A binder that meets its target along exposed β-strands has a double chemical problem: it must supply partners for backbone amides and carbonyls that would otherwise bond to water, and it must fit the nonpolar and polar side chains beside them. The P/Homo B domain-containing protein of Shewanella colwelliana posed this problem to a 74-residue minibinder. All structures and binding outcomes described here were computed rather than measured.

The target sequence, possibly a single domain of the protein, was: MCNLTDIVWHDLPLDGISIKTDSLDLMISPYNESTKQYDELIFKLYSFASMALSLDAQLDISNLKDMEISSFEYSQNKNTLSGTIGILPGNAGFWSVSFKDAQWSIHAST

The starting binder was: SFDIPLEYITKSGKKQIFTLTLIVEDGKVYVGLPIILKDELDIFDFLEKIYEKVEKEVKNDNIYLSGEILVENN

In silico complex, binder last:
Amino acid sequence: MCNLTDIVWHDLPLDGISIKTDSLDLMISPYNESTKQYDELIFKLYSFASMALSLDAQLDISNLKDMEISSFEYSQNKNTLSGTIGILPGNAGFWSVSFKDAQWSIHAST
Amino acid sequence: SFDIPLEYITKSGKKQIFTLTLIVEDGKVYVGLPIILKDELDIFDFLEKIYEKVEKEVKNDNIYLSGEILVENN
Repeated sequence: MCNLTDIVWHDLPLDGISIKTDSLDLMISPYNESTKQYDELIFKLYSFASMALSLDAQLDISNLKDMEISSFEYSQNKNTLSGTIGILPGNAGFWSVSFKDAQWSIHAST
Repeated sequence: SFDIPLEYITKSGKKQIFTLTLIVEDGKVYVGLPIILKDELDIFDFLEKIYEKVEKEVKNDNIYLSGEILVENN
């Protein structure tokens, strides 16, 4: 079981963002000190009260592979999660994901 | 400023047309994003489509995105 506190939420490679009708998936690659390898995980946010992806950055598609999560400020209430994920999009600027009252999971990508 | 259409086809085959608002200023192309209350969207793929459309229409690769995508919970 992967807990939120088991992940370092800065300098965290972000491999993709998928928006679905009831969820947002963040594909992340945290470094695993035990295996000396990068994991491939999906951080899923779903059943949320609100969610927005803010984009305010220069767009250079050659640098999308250099995206990373720079911060994650969050709070938990019972079984829900609210917070803001800061993203450095590999260029000048900043992206963020803001959400309220979400369910969440972290699992290995297949 | 001026508007251009971006046609986006999801994996389910649904066609969505987004209106991109472009402002060319100081050697840059600013792209205003629509509010997207939609079916499945791969953000990196979507951004590649935006880049291709804008570069083709304006012949300028100095592109800046500004806007917000609201995710609906159905």

In the starting model, the binder's fourth strand paired with the target backbone from Met51 to Leu59, while binder Leu41 and Ile43 bonded to the backbone of target Ile19 and Ile17. The binder's first helix covered a nonpolar patch that included target Ile17, Leu59 and Trp95. Each variant was made from the best design so far and compared with it.

The Ile43Thr/Ile63Met variant's engagement with the target was predicted to fade. In the binder's first helix, Ile43 had rested against target Ile17, Ile19, Leu53 and Trp95. Threonine added a hydrogen bond to the Ile17 backbone but lost Ile19 and Leu53. On the fourth strand, Met63 preserved the contacts with target Leu59. A hydroxyl in nonpolar surroundings was a plausible cost, although neither mutation was tested alone.

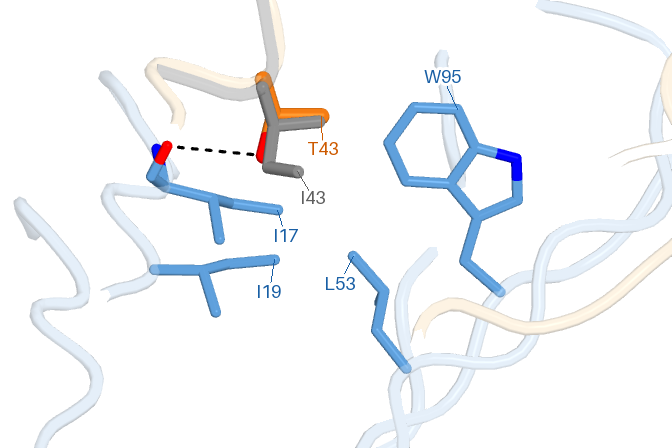
Ile43Thr is shown with the old side chain in gray, the new one in orange, and target Ile17, Ile19, Leu53 and Trp95 in blue. Here and below, any dashes link polar atoms that lie close in one sampled model; the text goes by what most predictions agree on, which may be fewer bonds.

With Leu33Tyr/Phe44Asn, the computed affinity of the binder for the target fell. Tyr33, on the third strand, leaned on target Leu55 and bonded to its backbone, where leucine had only grazed it. In the helix, however, Phe44 had covered target Asp15, Gly16, Ile17, Leu64 and Met67, and the small, polar asparagine kept only faint contact with Leu64 and Met67. Losing that aromatic cover probably outweighed anything the tyrosine offered.

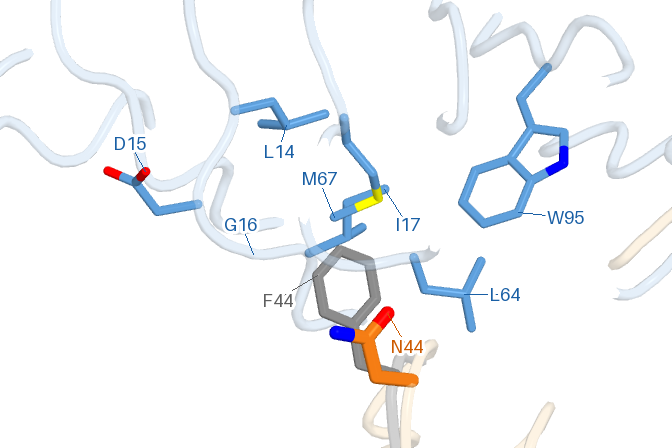
Phe44Asn is shown with target Leu14, Asp15, Gly16, Ile17, Leu64, Met67 and Trp95.

Under Glu40Lys/Tyr51Leu, predicted affinity went down sharply. Binder Glu40, in a loop, had lain against target Lys20, and Tyr51, in the helix, against target Ile61. The variant could not be placed reliably on the target, so its contacts were unknown. Repulsion between the lysines and removal of the aromatic ring were both possible causes.

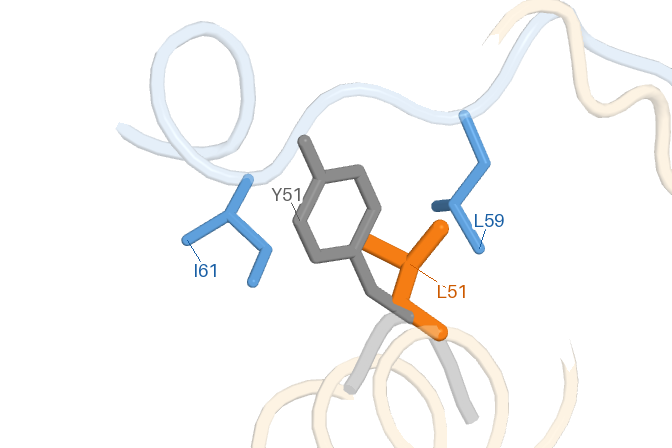
Tyr51Leu is shown with target Leu59 and Ile61.

When Gly67Tyr was made in this binder, modelled binding went down. This fourth-strand position kept its backbone bond to target Leu55, and the new ring settled against the same residue. Although contacts also appeared elsewhere, binder Ile43 lost touch with target Trp95. Accommodating a bulky ring in place of glycine may have disturbed the neighboring packing.

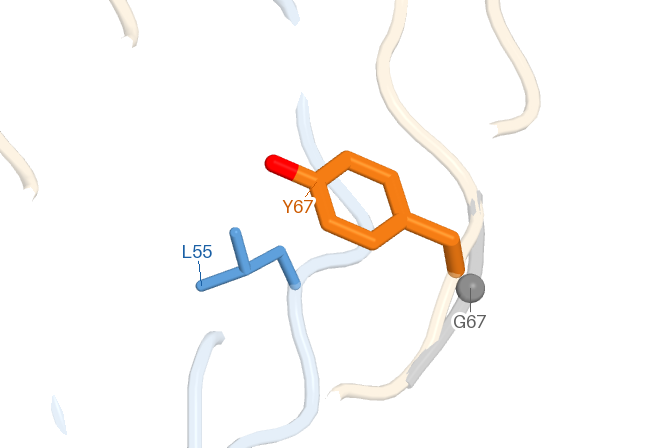
Gly67Tyr is shown beside target Leu55.

The Lys38Gln variant's engagement was predicted to remain steady. Either side chain at this loop position only brushed target Thr21, which suggested that the charge mattered little there. A hydrogen bond appeared between binder Ser66 and target Asp56 without evident benefit, and the starting binder remained the best design so far.

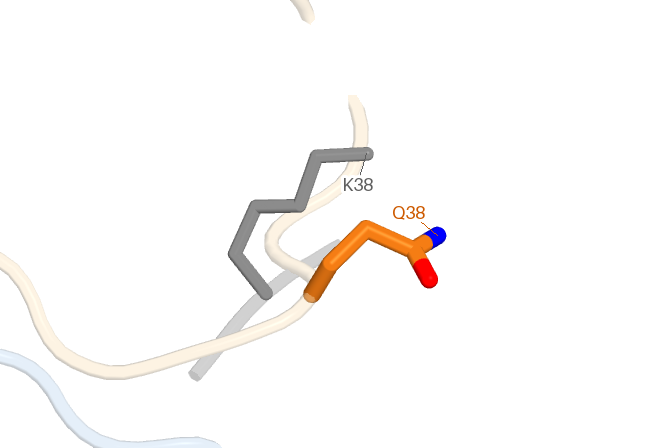
Lys38Gln is shown with no target residue near enough to draw.

With Asp42Glu, the predicted affinity rose. In the loop before the helix, aspartate had scarcely reached target Ile17, whereas glutamate lay against target Ser18 and formed a hydrogen bond with it. Since the charge was unchanged, the gain probably came from the extra methylene, which could carry the carboxylate within reach of a partner. The mutation was carried forward.

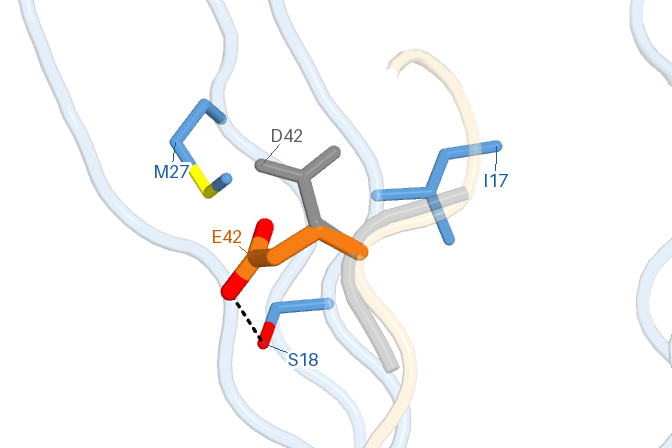
Asp42Glu is shown with target Ile17, Ser18 and Met27.

Under Leu47Gln, computed affinity held steady. Glutamine retained this helix position's contacts with target Leu59 and Trp95 and added target Leu64, while binder Phe44 exchanged Leu64 for target Leu14. The methylenes of glutamine may have stood in for much of the leucine's nonpolar surface. With no clear gain, leucine stayed.

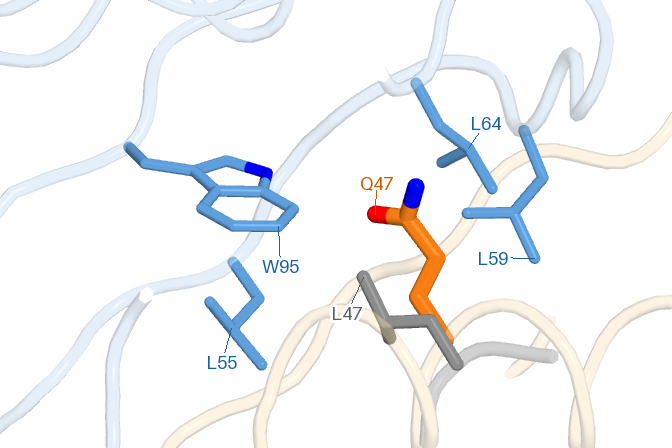
Leu47Gln is shown with target Leu55, Leu59, Leu64 and Trp95.

When Glu42Ser was made, predicted binding dropped steeply. The short serine only skimmed target Ile17 and Ser18, giving up the glutamate's hydrogen bond and packing. Binder Glu40 bonded to Ser18 instead but evidently did not compensate. The result supported the inference that reach mattered at position 42, perhaps together with negative charge.

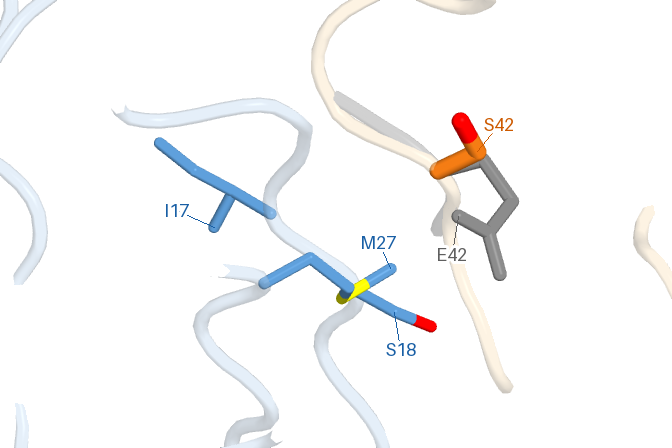
Glu42Ser is shown with target Ile17, Ser18 and Met27.

The Glu42Ser/Ile69Phe variant's engagement was expected to fade greatly. On the fourth strand, phenylalanine kept the isoleucine's backbone bond and packing with target Leu53 and extended to target Ile19 and Leu55. Serine again lacked the bond to target Ser18. Because Glu42Ser alone had produced a large loss, the phenylalanine could not be judged harmful, but its wider contact brought no rescue.

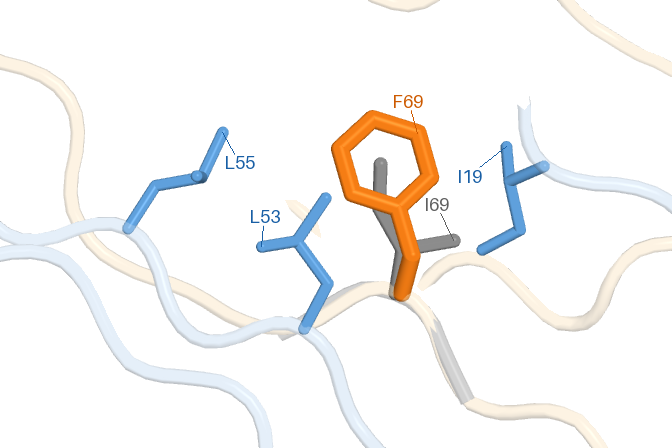
Ile69Phe is shown with target Ile19, Leu53 and Leu55.

With Tyr51Lys/Glu68Val, modelled affinity fell. Lys51 in the helix still met target Ile61, and Val68 on the fourth strand still met target Ser54, so the contacts did not explain the decline. Lysine might have been a poorer neighbor for isoleucine than an aromatic ring, but the effects of the mutations could not be separated.

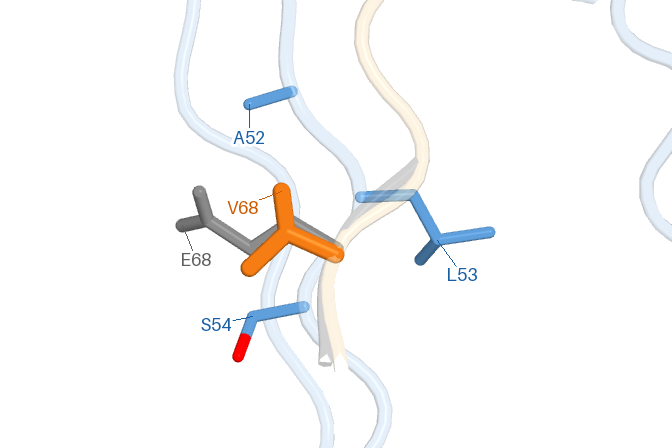
Glu68Val is shown with target Ala52, Leu53 and Ser54.

Under Ile43Leu, predicted affinity was essentially unchanged. Leucine kept the backbone bond to target Ile17 and the packing against Ile17 and Trp95, while trading target Ile19 and Leu53 for Leu55. One set of nonpolar contacts apparently served about as well as another, and isoleucine was retained.

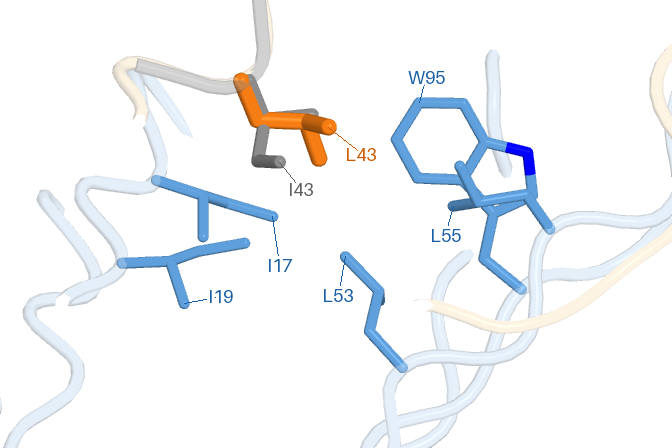
Ile43Leu is shown with target Ile17, Ile19, Leu53, Leu55 and Trp95.

When Tyr64Trp was made, computed binding went up. In the best design so far, this fourth-strand tyrosine had lain over target Ala57 and Gln58. Tryptophan kept those neighbors, spread onto target Asp56, Ala92 and Gly93, and formed a hydrogen bond with Asp56. The indole, a broad surface bearing an NH donor, seemed well suited to small residues bordered by a carboxylate. Trp64 joined Glu42 in the design.

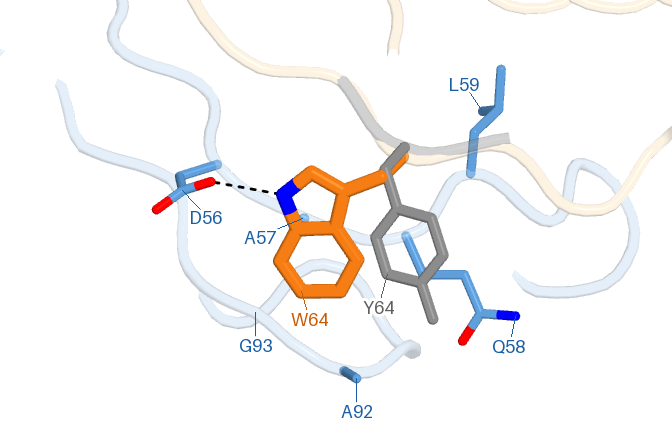
Tyr64Trp is shown with target Asp56, Ala57, Gln58, Leu59, Ala92 and Gly93.

The Leu22Thr/Leu70Ile variant's predicted engagement remained steady. Binder position 22, on the second strand, had no persistent target contact in either form. On the fourth strand, Leu70 had rested on target Ala52, whereas isoleucine only grazed Met51 and Ala52. That side-chain contact seemed to contribute little, and neither mutation was kept.

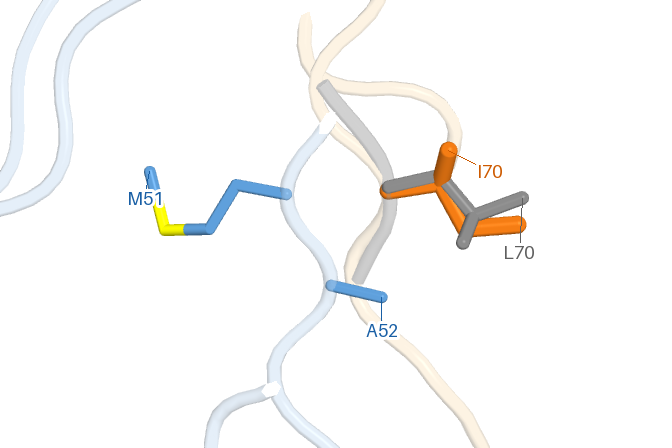
Leu70Ile is shown with target Met51 and Ala52.

With Ile43Val, the computed affinity stayed where it was. Although smaller, valine preserved the backbone bond and the contacts with target Ile17, Ile19, Leu53 and Trp95. Valine resembles threonine in shape, so its acceptance hinted that any harm from the earlier Thr43 had come from polarity more than size. Isoleucine again stayed.

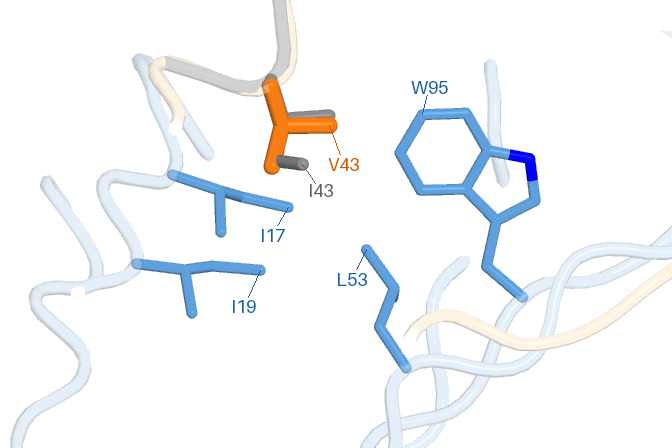
Ile43Val is shown with target Ile17, Ile19, Leu53 and Trp95.

Under Pro34Leu/Val71Ile, predicted affinity went up. Near the end of the fourth strand, Ile71 kept the backbone bond to target Met51 and the contacts with Thr21 and Phe48, while its side chain exchanged Met51 for target Ile19. Binder position 34 had no lasting target contact before or after, but replacing proline restored a backbone NH and may have regularized the third strand. Elsewhere, binder Glu40, Ile50 and Leu65 gained contact with target Lys20, Leu59 and Leu55, respectively. Neither mutation could be credited alone, and both were carried forward.

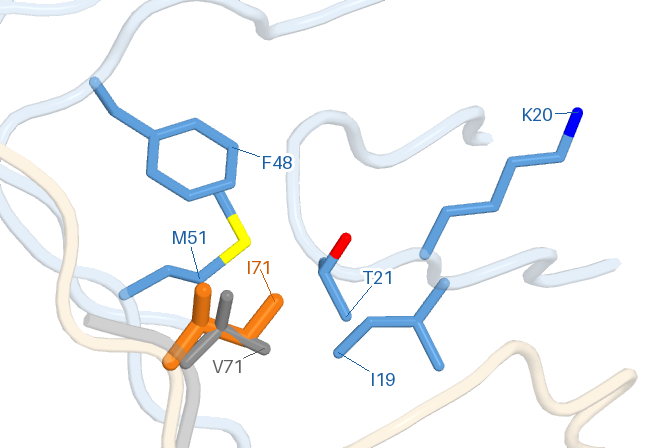
Val71Ile is shown with target Ile19, Lys20, Thr21, Phe48 and Met51.

When Asp3Pro was made, modelled binding stayed put. Neither residue at this first-strand position made sustained contact with the target, which probably explained why so different a side chain had little effect. The mutation was not adopted.

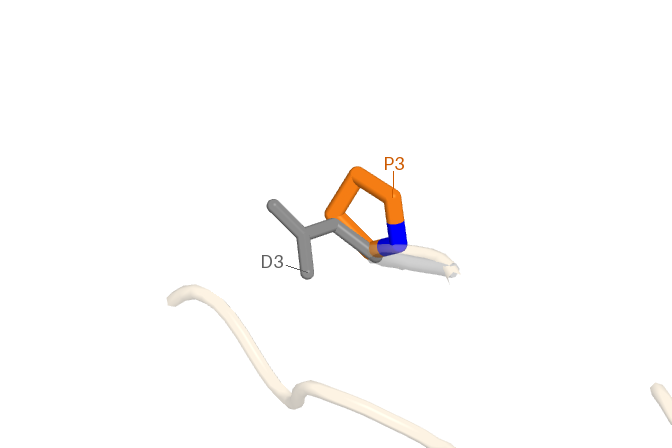
Asp3Pro is shown with no target residue close enough to appear.

The best design overall carried Pro34Leu/Asp42Glu/Tyr64Trp/Val71Ile. Its interface was modelled with confidence, and it was predicted to bind far better than the starting binder.

Its sequence was: SFDIPLEYITKSGKKQIFTLTLIVEDGKVYVGLLIILKDELEIFDFLEKIYEKVEKEVKNDNIWLSGEILIENN

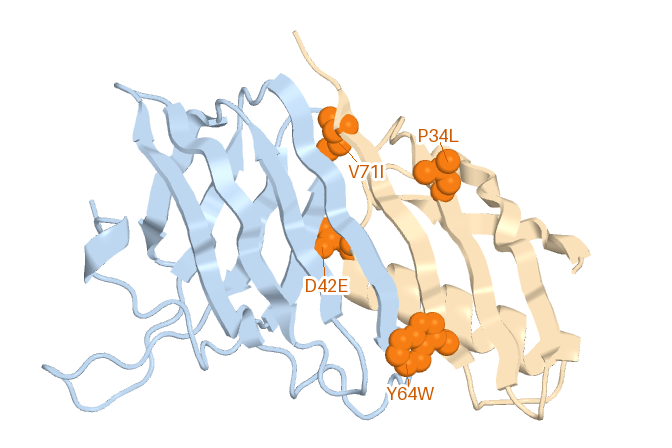
The final complex is shown with the target in pale blue, the binder in pale orange and the side chains that differ from the start as orange spheres.

Taken together, the predictions favored a binder that paired its backbone with the target through positions 41 and 43 and the alternating positions from 63 to 71, with nonpolar side chains alongside. Binder position 43 accepted isoleucine, leucine or valine, and position 47 leucine or glutamine. The clearest preferences were for side chains that combined packing with a hydrogen bond: glutamate at 42, long enough to reach target Ser18, and tryptophan at 64, spanning target Asp56, Ala92 and Gly93. Evidence from paired mutations also favored isoleucine at 71 with leucine at 34, and keeping the aromatic rings at 44 and 51.

The predictions disfavored a short side chain at binder position 42 and a bulky ring in place of Gly67. Less certainly, they argued against small polar residues at 43 and 44, and against a positive charge at 40 facing target Lys20. Added contacts alone were a poor guide, since several variants gained them and were still predicted to bind more weakly.